Our starting design is a 65-residue helical minibinder, set against a SnoaL-like domain-containing protein from Actinomycetes. Every structure and outcome here is a computer prediction, not a measurement.

Target sequence: MEEPITPSDLRTHPGHTPDDAEIHRHIGKLVDGLRAKDLDVLKRLYTPDVVSFDIEPPLRHVGIAAKLENWARVFLAFETVDYELRDLTFAIGGEVAFGHAYGRLSGVLRGGTRTSGMWVRVTFGMRKIDDTWLIAHDQVSVPLDIMSGRGVVDLEP

Starting design: SELLEKLLEAAEDGDNEEVKEILAEYLEENKDSDDEEYQNVYSLAFIIVMFGAKLTEKDIEAMMQ

Here is the predicted structure of the unmutated complex.
Amino acid sequence: MEEPITPSDLRTHPGHTPDDAEIHRHIGKLVDGLRAKDLDVLKRLYTPDVVSFDIEPPLRHVGIAAKLENWARVFLAFETVDYELRDLTFAIGGEVAFGHAYGRLSGVLRGGTRTSGMWVRVTFGMRKIDDTWLIAHDQVSVPLDIMSGRGVVDLEP
Amino acid sequence: SELLEKLLEAAEDGDNEEVKEILAEYLEENKDSDDEEYQNVYSLAFIIVMFGAKLTEKDIEAMMQ
């Protein structure tokens, strides 16, 4: 009876697939686009019909136009923007992938005020469309304190 | 406007909690609005929450004009 080596032993090397590398590069462009305040780069990272769940109302946004308009208003307020992702990981199957991370937006407002940022949970849903990985869904959240009904905004990864 | 004056008074006093309360009350009272003032108030609230900001008078004037 055999069993010296199983195929699963040889297939547990995340980060070595072409799709994994492409997805990580795609998210790298998101980080760079936010830091550069580059709406054109950011627009191209998403499907046109992206569904986004933001931290505040409304319940959802559909389409990239709403996302761009919100970013444009925020970017006009900032001299500099920084964005950090921690613990980004993806599971990939065929032409669909999902991932999650902790994210933090911060920066310096044009009036000189330095912001400290807030850690949020980020979930990405991605699809490969015409051989290109795009973000088709994202969600940003903080936990809710059940007793107070308030979001918990001071947690750190 | 009267909203802007209230926000500037709160920010001058350094009372960021009062700034947040003024914004939250306005957003609740006007939640079906889509005018420019509502969008500006929403952007201030977004910056406070998502960027962890304590807003100054300069910040508020820049965003509300």
């Amino acid at each position: 009876m055999e069993e010296p080596i199983t195929p699963s032993d040889l297939r547990t090397h995340p980060g070595h697939t072409p799709d994994d590398a492409e997805i990580h590069r795609h998210i790298g462009k998101l980080v760079d686009g936010l830091r550069a305040k580059d709406l054109d780069v950011l627009k191209r990272l998403y499907t046109p019909d992206v569904v986004s769940f933001d931290i505040e109302p409304p319940l959802r946004h559909v389409g990239i136009a709403a996302k761009l308009e919100n970013w444009a208003r925020v970017f006009l307020a900032f001299e500099t923007v920084d964005y950090e992702l921690r613990d980004l990981t993806f599971a990939i199957g065929g032409e669909v992938a999902f991932g999650h991370a902790y994210g933090r937006l911060s920066g310096v407002l044009r009036g000189g005020t330095r912001t400290s940022g807030m850690w949020v949970r980020v979930t990405f849903g991605m699809r490969k469309i015409d051989d290109t990985w795009l973000i088709a869904h994202d969600q940003v959240s903080v936990p809710l304190d059940i007793m107070s009904g308030r979001g918990v905004v001071d947690l750190e990864p | 406007s009267e909203l802007l004056e209230k926000l500037l008074e709160a920010a001058e006093d350094g009372d960021n909690e009062e700034v947040k309360e003024i914004l939250a009350e306005y957003l609740e009272e006007n939640k079906d609005s889509d005018d420019e003032e509502y969008q500006n108030v929403y952007s201030l609230a977004f910056i406070i929450v998502m960027f962890g900001a304590k807003l100054t008078e300069k910040d508020i004037e820049a965003m509300m004009q």

The binder leans on its third helix. Phe46, Ile47 and Phe51 cover a hydrophobic target patch that includes Val74, Phe78, Leu105 and Leu109, while the backbone at Phe51 hydrogen-bonds to the target's Ser116 and Gly117. The fourth helix reaches the target loop around Thr113.

## Candidate 1

We begin with S43E, F46L and K54D. In the third helix, Ser43 hydrogen-bonds to the target's Arg73 and Phe46 rests on its Val74; the binder's loop residue Lys54 grazes Thr113.

Predicted affinity is about the same, so we keep the starting design. Glu43 forms a salt bridge with Arg73, but Leu46 leaves Val74, and Asp54 remains peripheral. A gain and a loss may be cancelling.

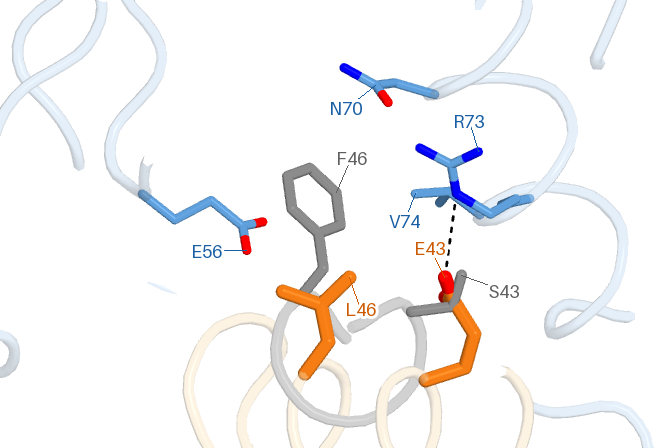
F46L and S43E near Arg73 and Val74, with old side chains gray, new ones orange and target residues blue. The close-ups each come from a single predicted structure, whose polar contacts are dashed; the text counts only contacts that most of the models share.

## Candidate 2

D59N changes a fourth-helix aspartate that lies against the target's Leu109 and hydrogen-bonds to its Thr113.

The model has this candidate binding less readily, and gives no reliable pose. Asparagine is similar in size but neutral, so the loop may prefer a charged hydrogen-bond acceptor.

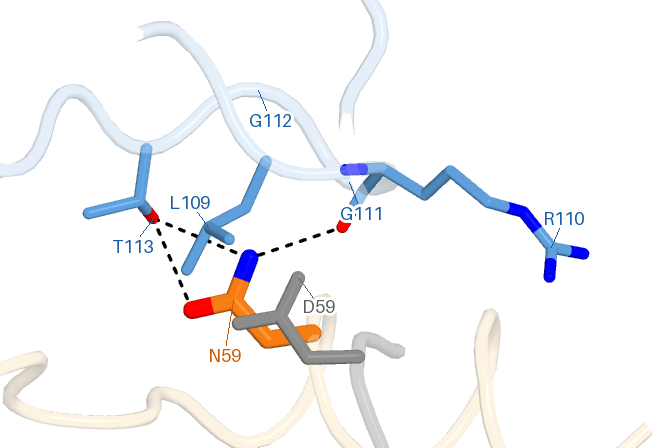
D59N beside the target loop from Leu109 to Thr113.

## Candidate 3

L55A trims a binder loop residue that only brushes the target's Leu109.

The predicted interaction weakens, with no dependable placement. So slight a contact hardly explains that; perhaps the leucine supports the binder's own loop.

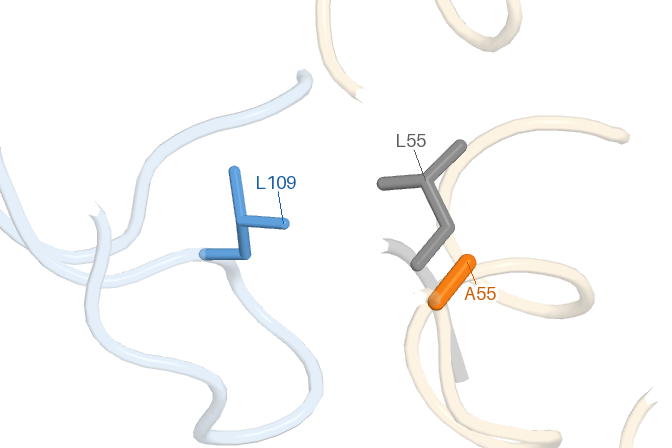
L55A near the target's Leu109.

## Candidate 4

M63I replaces a fourth-helix methionine resting on the target's Ala77.

The prediction is an improvement, and this becomes the best design so far. Ile63 touches the same alanine, so the contacts offer no explanation, though a less flexible side chain may cost less to hold still.

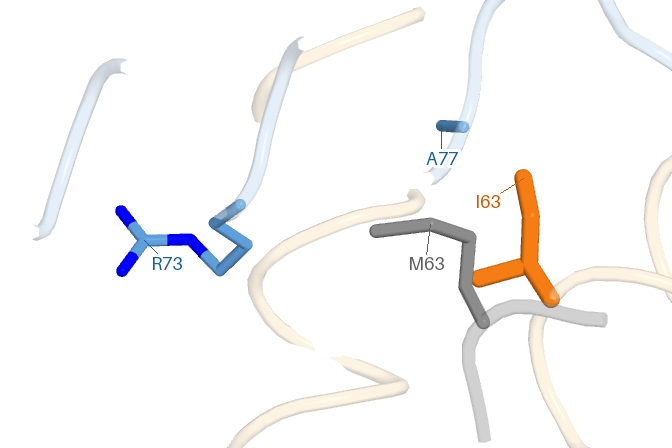
M63I with the target's Arg73 and Ala77.

## Candidate 5

A53V enlarges a binder loop residue sitting against the target's Thr115.

This lowers predicted affinity, and we keep alanine. Valine also reaches Thr113, but the binder shifts, with Ile47 leaving the target's Phe78 and Phe51 leaving its Val74. The extra bulk probably nudges the helix off its seat.

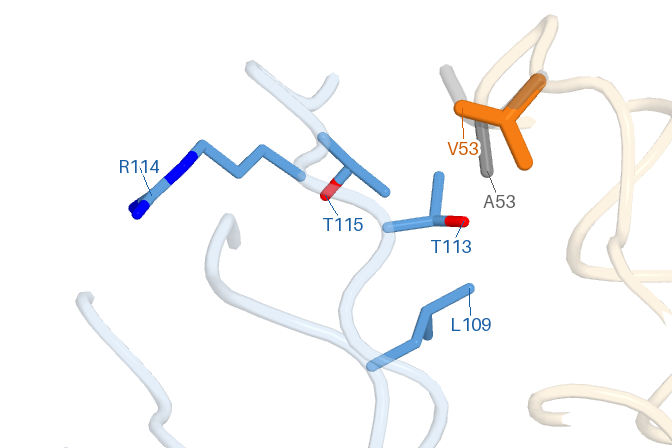
A53V beside the target's Thr113 and Thr115.

## Candidate 6

L44M alters a third-helix position with no lasting target contact.

Computed affinity rises, and we carry Met44 forward. It makes no lasting contact either, although the binder's Tyr42 picks up a hydrogen bond to the backbone of the target's Pro57. Any benefit is presumably indirect.

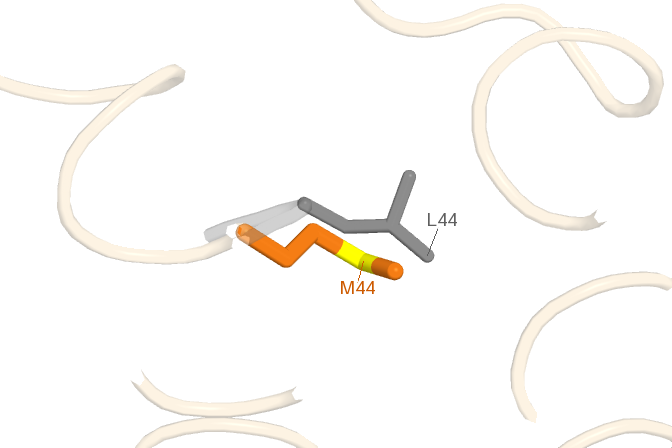
L44M, with no target residue close enough to draw.

## Candidate 7

Here we have N40L, I48V and K58D. Asn40 and Ile48, in the third helix, have no steady target partners; Lys58, in the fourth, touches the target's Gly111.

The binder is now expected to bind more readily, so all three stay. Leu40 lies against the target's Arg73, while Val48 and Asp58 hold no contact. The binder's Tyr42 trades its hydrogen bonds to the target's Glu56 and Pro57 for bonds to its Asp54 and His61. Leucine's added packing may help, but we cannot divide the credit.

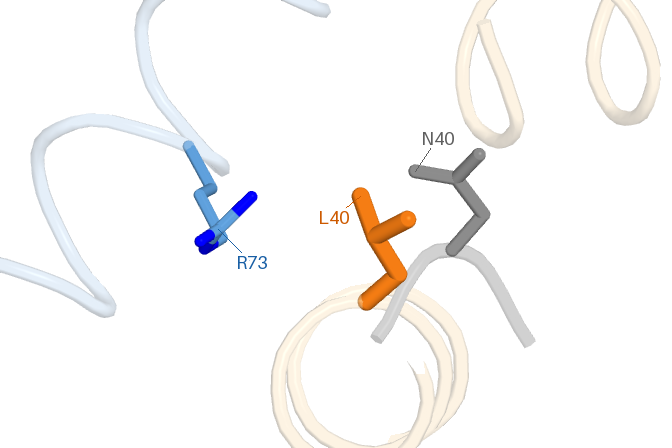
N40L beside the target's Arg73.

## Candidate 8

Next come E28Y, M50K and F51E. Glu28, in the second helix, is off the interface. Met50 touches the target's Ile55, Leu105 and Val120, and Phe51 nestles among its Trp71, Val74, Phe78, Val81 and Leu105.

The modelled interaction is far weaker, with no trustworthy pose. Burying charges in this oily patch is the likely cost, though no substitution is isolated.

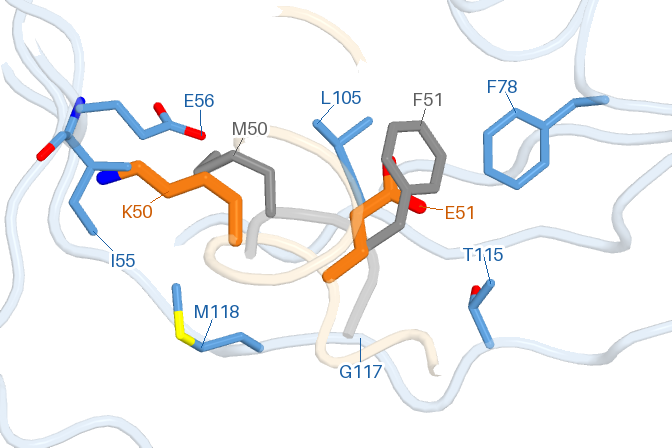
F51E and M50K laid onto the earlier design's pose, near the target's Ile55, Phe78 and Leu105.

## Candidate 9

V49K replaces a third-helix valine that contacts the target's Ile55.

The forecast is poorer binding, and valine stays. Lys49 forms a salt bridge with the target's Glu56, but the Ile55 contact goes, as does the binder's Ser43 packing against Arg73. An ion pair apparently cannot repay the lost packing.

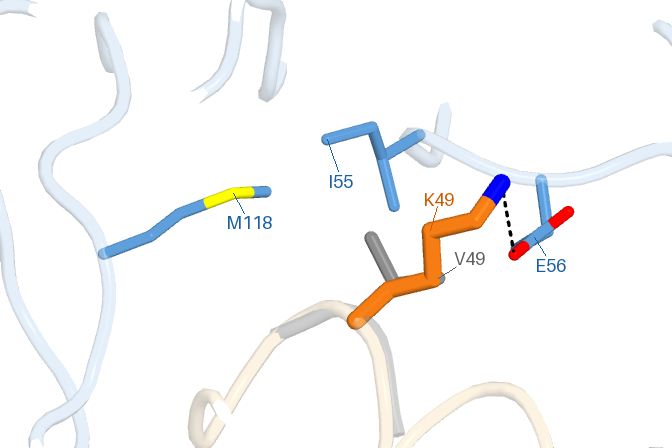
V49K with the target's Ile55 and Glu56.

## Candidate 10

E36K reverses the charge of a third-helix glutamate that forms a salt bridge with the target's Arg73.

This weakens predicted affinity, so we keep glutamate. Lys36 merely skims the target's Leu76, the binder moves, and its Leu40 leaves Arg73. Exchanging attraction for repulsion near that arginine is a plausible cause.

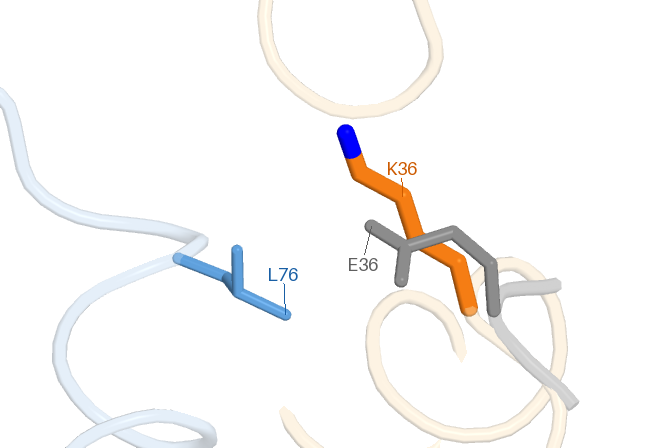
E36K near the target's Leu76, with the old binder laid onto the new pose.

## Candidate 11

Now take Y42D, I47M and F51T. Tyr42 hydrogen-bonds to the target's Asp54 and His61 and lies against its Pro58 and Asn70. Ile47 covers the target's Val74 and Phe78, and Phe51 fills the hydrophobic patch.

Predicted affinity falls sharply, and we keep none of them. In a shifted pose, Met47 still reaches Phe78, but Thr51 packs only against Thr115, and Asp42 approaches the target's like-charged Glu56. Lost burial and repulsion could both contribute.

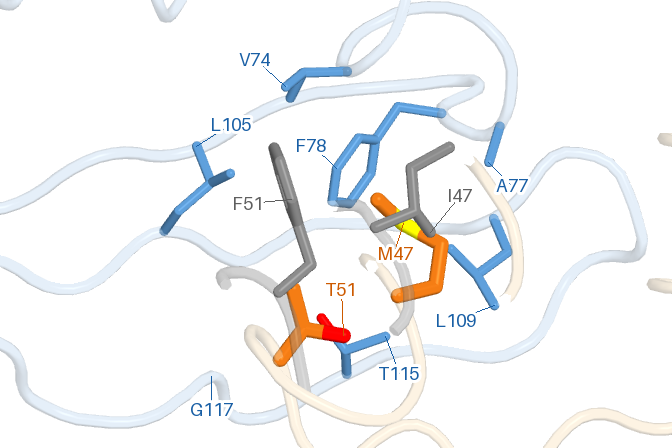
F51T and I47M near the target's Phe78, Leu109 and Thr115.

## Candidate 12

Y42N, M50V and F51D change the tyrosine by the target's His61, the methionine on its Ile55 and the phenylalanine against its Phe78.

This candidate is expected to bind far less readily. The binder shifts, Asn42 scarcely reaches the target, and Val50 moves to the target's Met118 and Val153. Asp51 hydrogen-bonds to Thr115 and the nearby backbone but abandons the hydrophobic residues. Those polar bonds seem a poor trade.

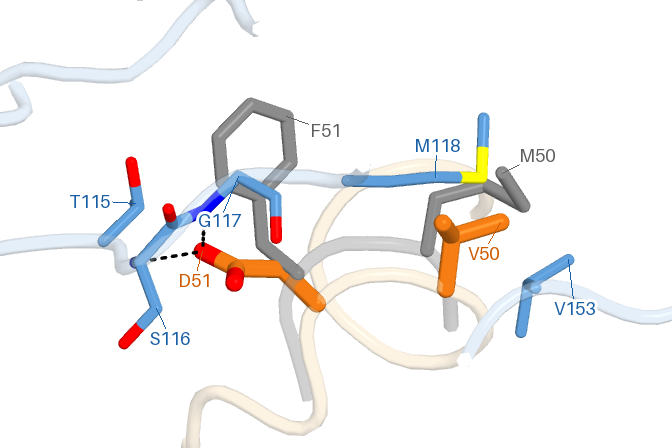
F51D and M50V near the target's Thr115, Gly117 and Met118, with the old binder laid onto the new pose.

## Candidate 13

F51L, on its own, puts a smaller hydrophobic side chain where the ring meets the target's Trp71, Val74, Phe78, Val81 and Leu105.

The computed interaction is much weaker, so Phe51 stays. Of those partners, leucine retains only Phe78. The pose shifts, and the binder's Tyr42 loses its hydrogen bonds. With these neighbors around it, leucine probably underfills the patch.

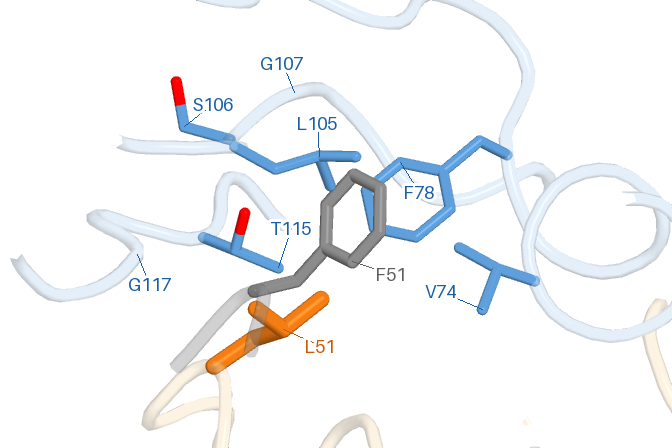
F51L among the target's Val74, Phe78 and Leu105.

## Candidate 14

Y42F removes the hydroxyl from the tyrosine that hydrogen-bonds to the target's Asp54 and His61.

The prediction is a wash, and we retain tyrosine. Phe42 gives up those bonds but stays against the target's Pro58 and Asn70, suggesting that the hydroxyl adds little.

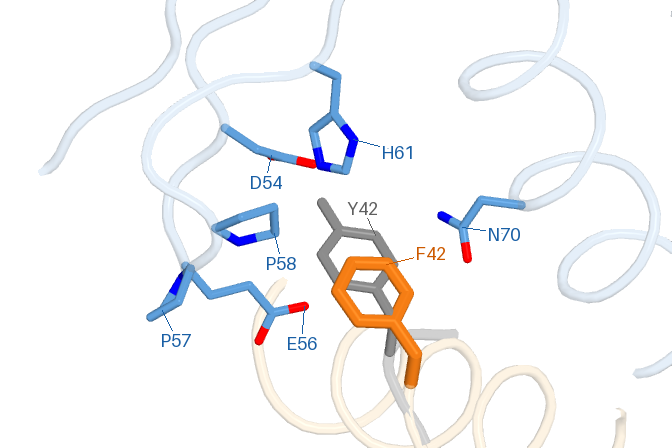
Y42F with the target's Asp54, Pro58, His61 and Asn70.

## Candidate 15

This candidate combines E36K, Y38F and D59F. Glu36 pairs with the target's Arg73, Tyr38 grazes its Pro57 and Pro58, and Asp59 bonds to its Thr113.

Together they greatly reduce predicted affinity and leave the pose uncertain. Removing either acid has already hurt, so losing both may explain this; the part played by Y38F is unknown.

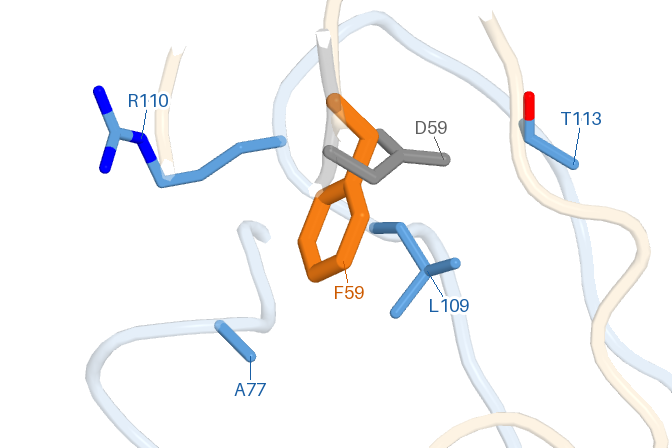
D59F near the target's Leu109 and Thr113.

## Candidate 16

F46M replaces a ring that now rests on the target's Trp71 and Leu105, while its backbone bonds to Glu56.

Modelled affinity drops, and we keep phenylalanine. Met46 touches the target's Val74 instead, and the binder's Leu40 leaves Arg73. The ring may brace this arrangement better, although leucine was tolerated here alongside other substitutions in the starting design.

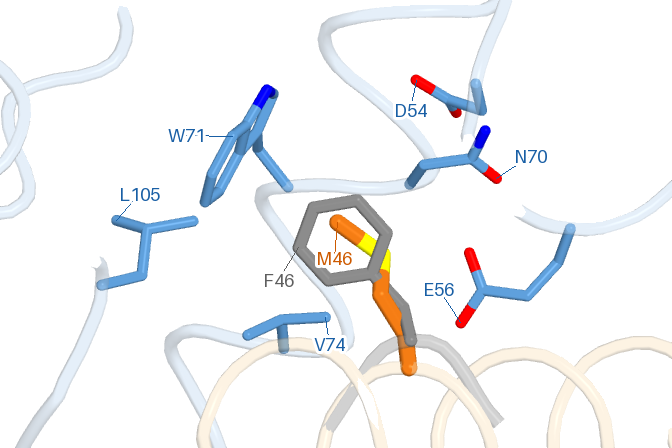
F46M with the target's Trp71, Val74 and Leu105.

## Candidate 17

Consider E21A, I47A and F51L. Glu21, in the second helix, has no steady target contact. Ile47 covers the target's Val74 and Phe78, with Phe51 beside it in the patch.

The binder is now predicted to bind more readily, and we carry all three forward. In a shifted pose, Ala47 meets Phe78 and Leu109, while Leu51 reaches Phe78, Leu105 and Met118 and keeps the backbone bonds to Ser116 and Gly117. Ala21 stays off the interface.

Remember that F51L alone fared far worse. Shrinking position 47 may let the helix settle where leucine fits, though we cannot exclude a contribution from E21A.

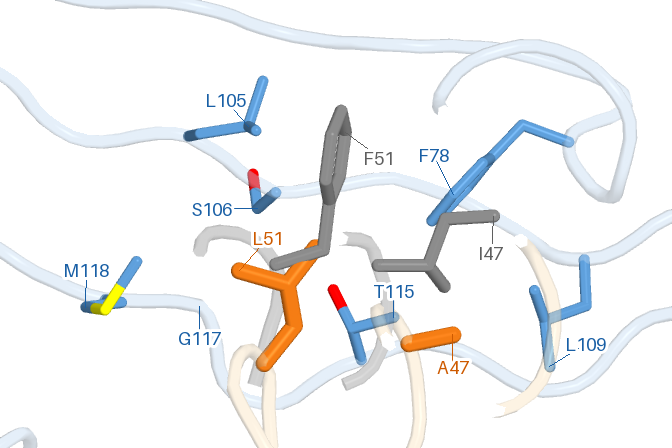
F51L and I47A against the target's Phe78, Leu105, Leu109 and Met118.

## The design we arrive at

Candidate 17 is the best overall, with a confidently modelled interface and predicted binding far better than the start. It carries E21A, N40L, L44M, I47A, I48V, F51L, K58D and M63I.

Final design: SELLEKLLEAAEDGDNEEVKAILAEYLEENKDSDDEEYQLVYSMAFAVVMLGAKLTEDDIEAIMQ

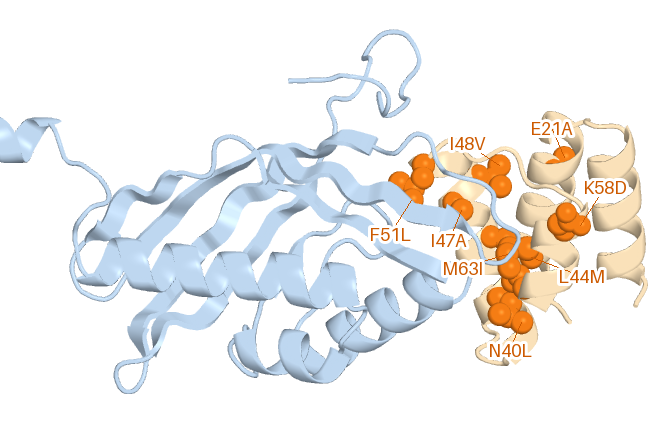
The whole final complex, with the target pale blue, the binder pale orange and side chains that differ from the start as orange spheres.

So what does this target want? The predictions favor a hydrophobic face on the binder's third helix: Phe46 on the target's Val74 and Leu105, Met50 on its Ile55 and Met118, and Ala47 with Leu51 over its Phe78. Positions 47 and 51 seem best chosen together, with the backbone at 51 bonded to the target's Ser116 and Gly117.

Around that face, they favor aspartate at binder position 59 for the target's Thr113 loop, isoleucine at 63 against its Ala77, and glutamate over lysine at 36. Leu40 rests on the target's Leu76, Ser43 bonds to the target backbone nearby, and position 42 suits an aromatic ring, apparently with or without a hydroxyl.

The predictions argue against charged or polar side chains at 49 to 51, extra bulk at 53, trimming Leu55, and shrinking Phe51 on its own.